Mutating a minibinder against the Chorein N-terminal domain of vps13F

Our target was the Chorein N-terminal domain of vps13F, an intermembrane lipid transfer protein from Dictyostelium discoideum. The site was a largely hydrophobic surface formed by helices and strands, with an accessible strand edge alongside. The binder had 64 residues, with two strands followed by two helices.

The target sequence was: FESIVSNLLTRYLKEYIKALNTDNLNISIWSGNVSLENLELKSRALEKFNLPFTIKEGFLGKLSLKIPWNNLKTEPVIVVIDQLYITASPKSTTVWNEEDEDLLLQKKLKKL

The starting binder was: SPNRPIEVEYRSPDGRRHTFTVDARDSDREIRREVLRFVRENYGGDPSALVAILFAIDIAKAIQ

Predicted structure:
């Protein structure tokens, strides 16, 4: 069970983090405590979210995971992102129109 | 497979902590909309905060 999730998570992280060293990653994932430092994001990270900018460079000081393997149904996986810094360039206005619409509609929901 | 809500913790550079929750069934577009609203309200629309929270959610989703 843990080995299947460990392989999927390792593949996911390798897709979005440059030059990820995976030698000890599976062991850390199996322990349920992952701490990775000084990571560089690939420029294609988070493209599926169609953000209003393109990530040019991304630096992540620390990524921490706590995976409660014995209690996954009742306890959350905790992901801590520390010291994230990006440089970005703007995209077309198409995404901005969608954001403006969403912002107007969602302001009422946040009151409740 | 369980349909538990996704919960992540974001720690901003100024030391604030926020727990962020989304429905695991929400589309990427719906997740983006909720996170963007939160970042605009609490972090002035900071692109680093937006990227950090979305990345954390996506990681948690990969574990579920």

Every structure and binding effect here was computed rather than measured. Each variant was made from, and compared with, the reference, meaning the best design up to that point.

1. We began with R17P in the binder's second strand and I53V in its second helix. Neither original residue had a consistent partner on the target. The model suggested that the pair lowered affinity, so the start remained the reference. Pro17 made no steady contact, Val53 only grazed target Ile81, and binder Asp58 lost its hydrogen bond to target Tyr12. Proline may have disturbed the strand, but the two effects could not be separated.

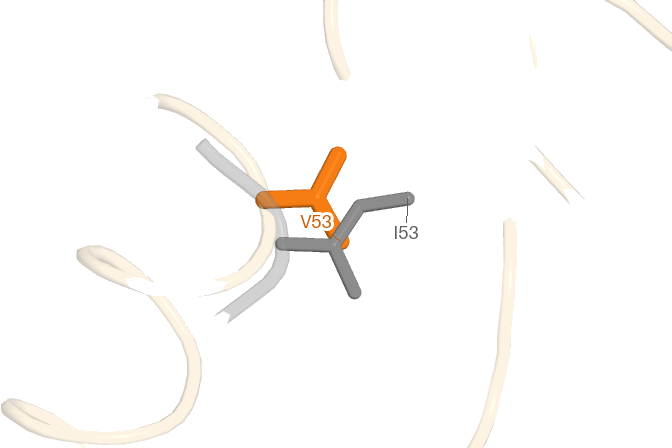
I53V is shown with the old side chain gray and the new one orange; target residues, blue in other close-ups, are too distant to draw. Dashes in these pictures mark polar contacts in a single prediction; the text goes by what most predictions agree on, which may be fewer bonds.

2. N3S changed a binder loop residue with no lasting target contact. It was predicted to be affinity-neutral and was not kept. Ser3 merely brushed target Lys73, probably too lightly to matter.

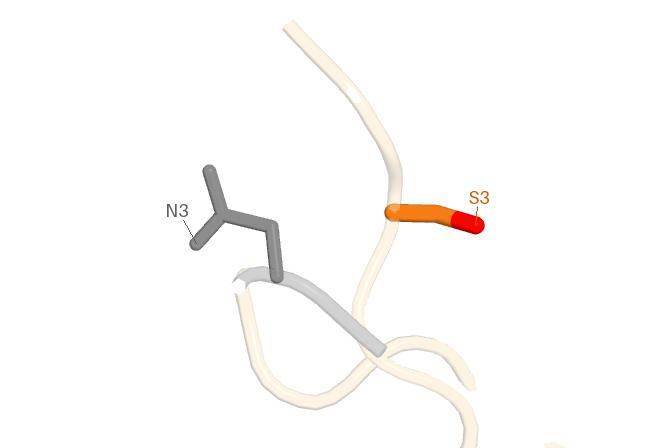
N3S is shown with the old binder laid onto the new pose and no target residue near enough to draw.

3. I59E changed a second-helix residue that lay against target Tyr12, Leu13, Leu63, Leu65 and Val79. This binder was predicted to engage the target less tightly than the reference, and was dropped. Glu59 touched target Tyr12, Leu13 and Tyr16 but lost the other partners. Placing a charge among such oily side chains was probably costly.

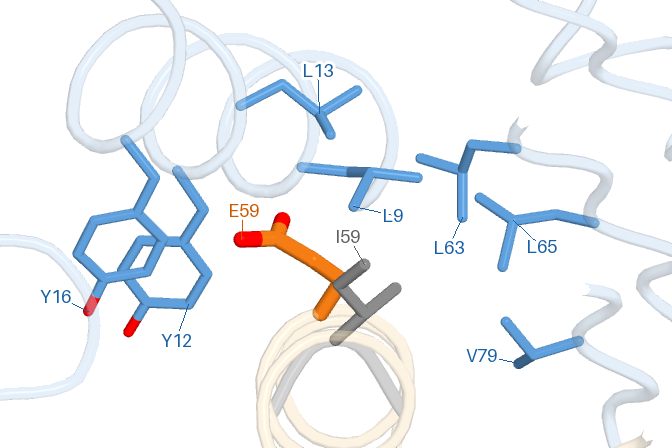
I59E is shown with target Leu9, Tyr12, Leu13, Tyr16, Leu63, Leu65 and Val79.

4. E41D shortened a first-helix side chain that had no regular contact with the target. Predicted affinity stayed where it was, and so did the reference. Asp41 found no partner either, and new salt bridges from binder Arg29 and Arg33 to target Glu99 brought no evident benefit.

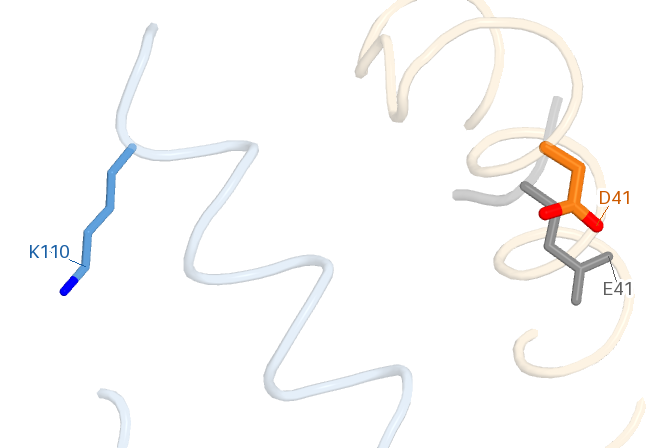
E41D is shown with target Lys110.

5. Next came R4A with I59L. In the binder's opening loop, Arg4 had hydrogen-bonded to the backbone of target Leu72 and leaned on Lys73, while binder Ile59 occupied the hydrophobic patch we just met. The variant was predicted to enhance affinity and became the reference. Ala4 retained only target Lys73, and Leu59 retained target Tyr12, Leu13, Leu63 and Leu65. Leucine, unlike glutamate, preserved the patch's nonpolar character, but the contacts did not explain the gain, and neither mutation could be credited alone.

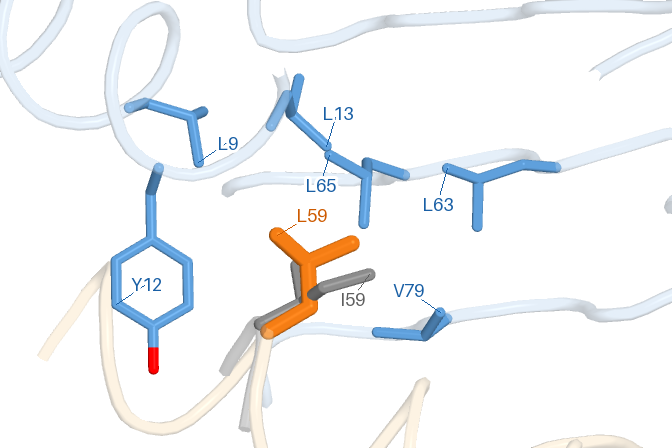
I59L is shown with target Leu9, Tyr12, Leu13, Leu63, Leu65 and Val79.

6. V8W enlarged a first-strand residue that had only skimmed target Val79. The modelled binder held the target far less tightly, and was discarded. Its pose had shifted: Trp8 paired its backbone with target Ile86, and binder Glu7 lost its backbone hydrogen bonds to target Val77 and Val79. The bulky ring was perhaps incompatible with the original strand alignment.

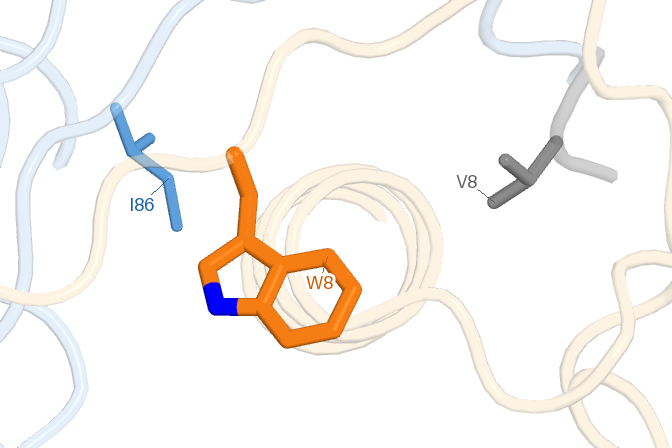
V8W is shown with target Ile86, the old binder laid onto the new pose.

7. S48L and A52M came together in the second helix. Ser48 had lightly touched target Leu84, Tyr85 and Ile86, and Ala52 had rested on target Ile81 and Leu84. The model put affinity far lower, and the reference stood. Both new side chains found hydrophobic partners, but binder Glu9 and Arg11 lost their backbone bonds to target Ile81. Extra bulk on the helix may have pried the paired strands apart.

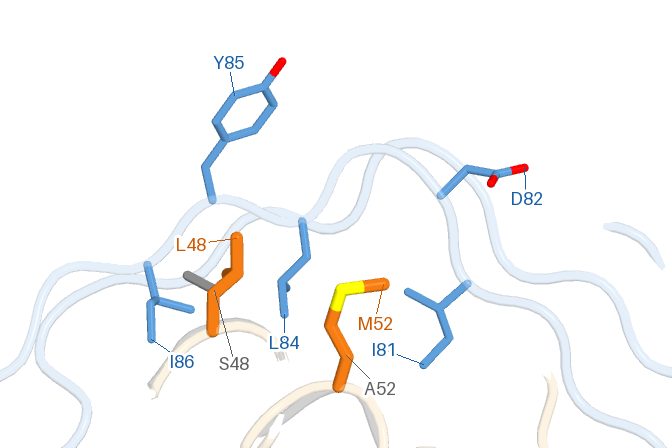
A52M and S48L are shown with target Ile81, Asp82, Leu84, Tyr85 and Ile86.

8. E9Y was paired with D58Y. First-strand Glu9 had made backbone bonds with target Val79 and Ile81 and touched Val80. Second-helix Asp58 had hydrogen-bonded to target Tyr12 and Tyr16, touched Phe49 and formed a salt bridge with Lys48. The variant was computed to be affinity-neutral and was left behind. Tyr9 kept the backbone bonds and added target Ile78, while Tyr58 gave up the salt bridge and the bond to target Tyr16. Gains and losses may have cancelled.

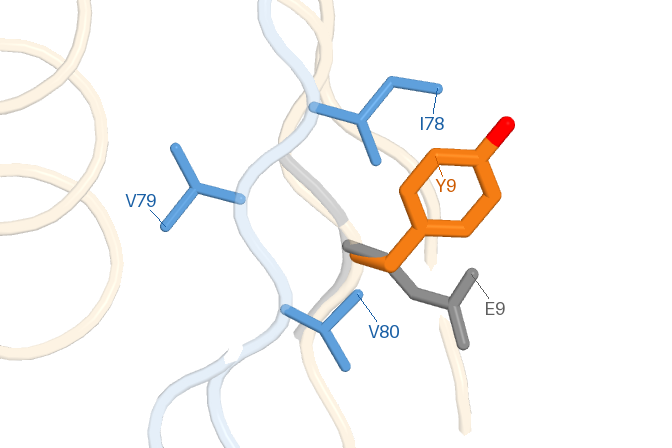
E9Y is shown with target Ile78, Val79 and Val80.

9. P13M replaced a binder loop proline that sat against target Tyr85. Predicted binding was slightly less tight, so proline stayed. Met13 lay against target Gln83 instead. Losing the aromatic contact, or the loop's stiffness, could account for the small cost.

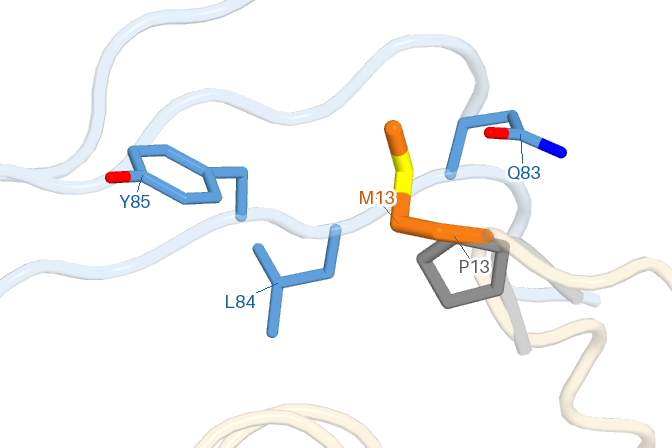
P13M is shown with target Gln83, Leu84 and Tyr85.

10. F55P changed a second-helix residue that contacted target Tyr16, Leu46, Leu63 and Ile81. The model suggested higher affinity, and this became the reference, with R4A and I59L retained. Pro55 touched target Tyr16, Leu46 and Phe49. Binder Pro5 gained a backbone bond with target Val77, while binder Asp28 lost its salt bridge to target Lys48. Proline usually strains a helix, but here its compact ring may have let the binder settle more favorably.

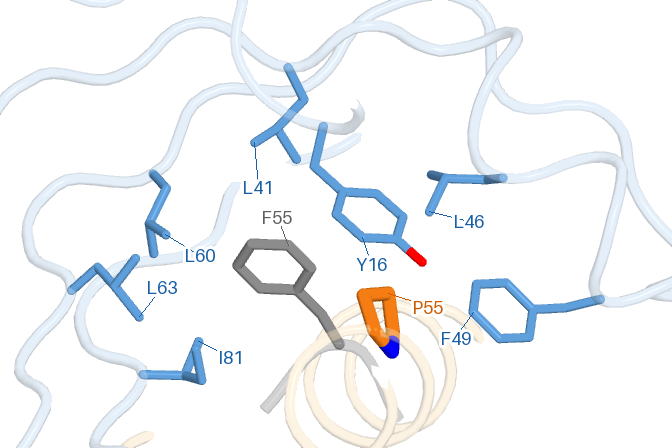
F55P is shown with target Tyr16, Leu41, Leu46, Phe49, Leu60, Leu63 and Ile81.

11. N3S returned with P5R. Asn3 had grazed target Leu72 and Lys73, and first-strand Pro5 had touched target Glu75 and Pro76 while bonding to Val77. The predicted reduction in affinity was large, and neither mutation was kept. The new residues hydrogen-bonded to the target backbone at Lys73 and Thr74, but binder Arg11 lost target Val80 and its salt bridge to Asp82. Since N3S alone had been neutral in the starting design, losing the rigid proline seemed the likelier cause.

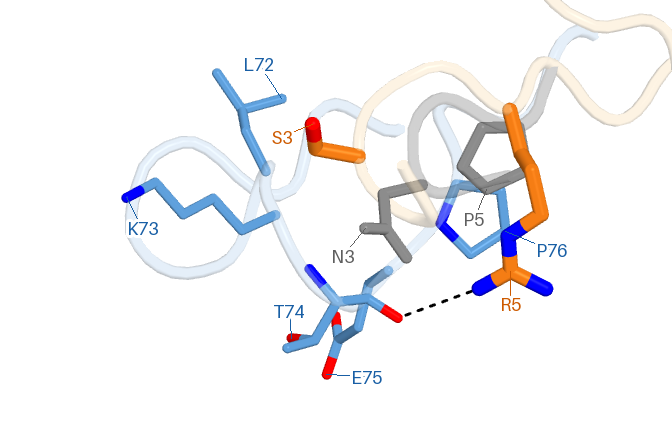
P5R and N3S are shown with target Leu72, Lys73, Thr74, Glu75 and Pro76.

12. P5Y and P13V replaced the binder prolines beside target Pro76 and Tyr85, respectively. This binder was predicted to engage far less tightly, leaving the reference in place. Tyr5 kept the backbone bond to target Val77 and Val13 met target Leu84, but binder Arg11 again lost contacts with target Val80 and Asp82. The prolines may have helped position the strand from either end.

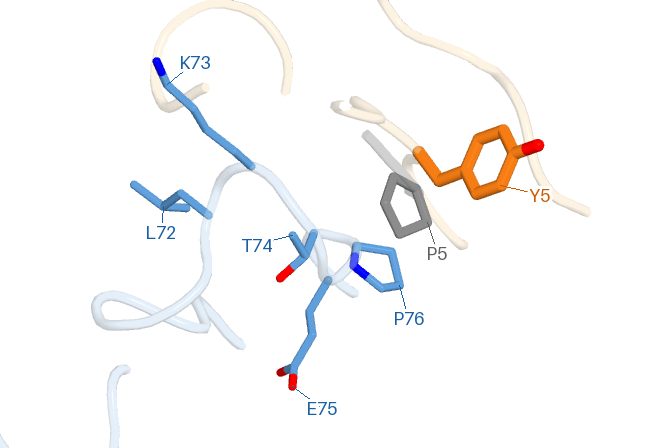
P5Y is shown with target Leu72, Lys73, Thr74, Glu75 and Pro76.

13. N3S was then combined with S48A. Asn3 had brushed target Leu72 and Lys73, and Ser48 now rested on target Ile86. Modelled affinity was about the same, and the reference was retained. Ser3 had no stable contact and Ala48 still met target Ile86, suggesting that the hydroxyl at position 48 was dispensable.

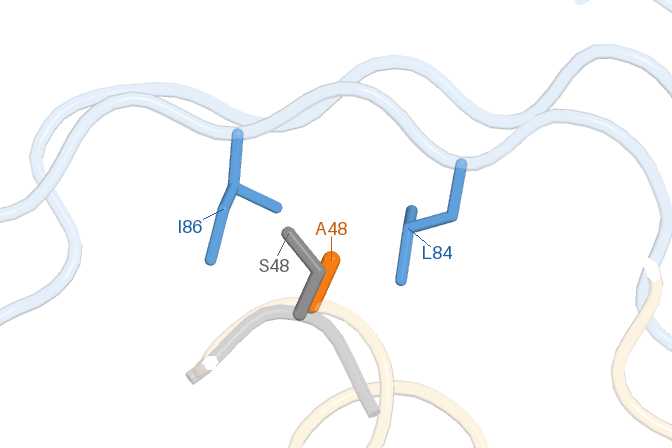
S48A is shown with target Leu84 and Ile86.

14. P13W and A52Y changed the loop residue beside target Tyr85 and the helix residue against target Ile81. The variant was predicted to reduce affinity greatly and was set aside. No reliable pose emerged, so there were no contacts to interpret. Crowding at position 52 would fit the earlier methionine variant, although that position was never mutated alone.

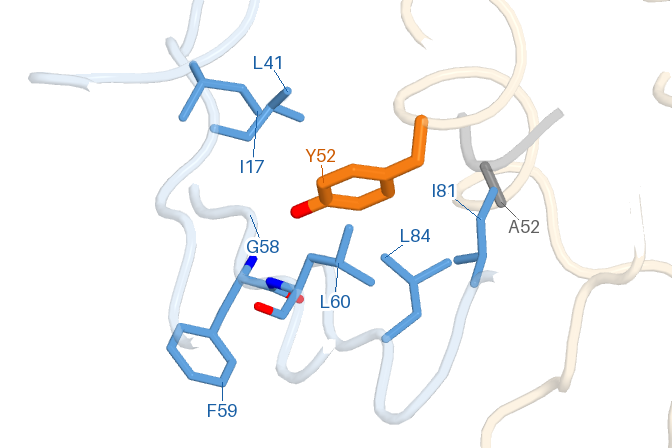
A52Y is shown with target Ile17, Leu41, Gly58, Phe59, Leu60, Ile81 and Leu84.

15. E7Q came with S48A. First-strand Glu7 had touched target Pro76 and Ile78 and made backbone bonds with Val77 and Val79, while binder Ser48 lay on target Ile86. This binder was predicted to engage more tightly and became the reference. Gln7 kept all those partners except Ile78, Ala48 stayed on target Ile86, and binder Tyr10 gained target Leu84. The earlier neutral result with S48A pointed toward E7Q, without isolating it. Removing the charge may have helped the strand seat itself.

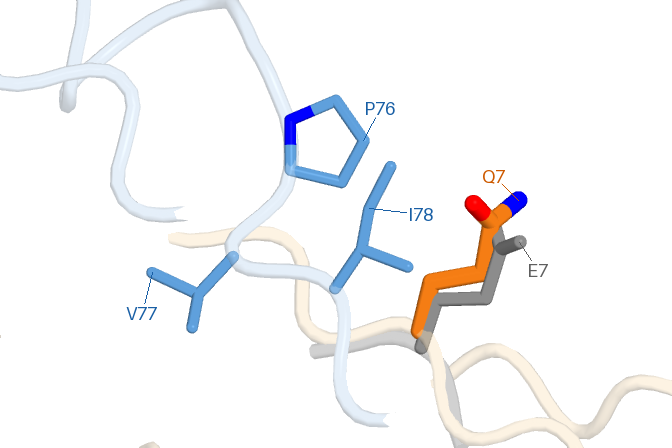
E7Q is shown with target Pro76, Val77 and Ile78.

16. P55L replaced the helix proline, which now touched target Tyr16 and Phe49. The model suggested far lower affinity, so proline stayed. Leu55 contacted target Tyr16 and Leu46, and binder Asp28 regained its salt bridge to target Lys48, but binder Gln7 lost its backbone bond to target Val77. Leucine, like phenylalanine, may have tilted the binder toward that salt bridge at the expense of strand pairing.

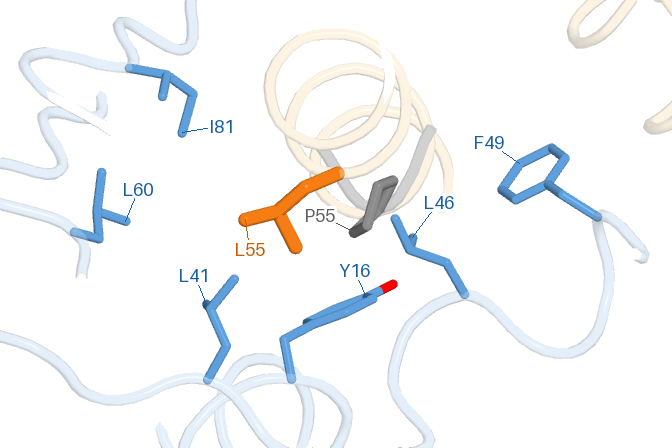
P55L is shown with target Tyr16, Leu41, Leu46, Phe49, Leu60 and Ile81.

The best design overall was variant 15, carrying R4A, E7Q, S48A, F55P and I59L. It was predicted to bind far better than the start, and its interface was modelled with confidence.

Its sequence was: SPNAPIQVEYRSPDGRRHTFTVDARDSDREIRREVLRFVRENYGGDPAALVAILPAIDLAKAIQ

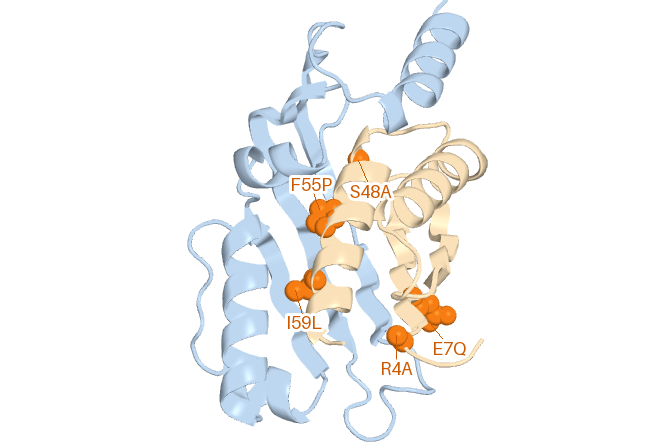
The whole final complex is shown with the target pale blue, the binder pale orange and the side chains that differ from the start as orange spheres.

So what did this target want? The predictions favored a binder strand whose Gln7, Glu9 and Arg11 paired, backbone to backbone, with target Val77, Val79, Ile81 and Gln83. Prolines at binder positions 5 and 13 flanked that stretch, and the positive Arg11 met target Asp82.

Beside the strand, they favored a helix with a nonpolar face: compact residues at binder positions 48, 52 and 56, proline at 55, and aliphatic side chains at 51, 59 and 63. At the rim, binder Asp58 made polar contacts with target Tyr16 and Lys48, and binder Arg32 bonded to the backbone of target Phe49 and Asn50. Positions 32, 51, 56 and 63 were never varied, so their roles rested on modelled contacts alone.

The predictions went against a negative charge at binder position 59, tryptophan at 8, larger hydrophobic residues at 55, and variants that enlarged 52 or removed the flanking prolines. Added salt bridges from the first helix did not appear to make up for lost strand pairing.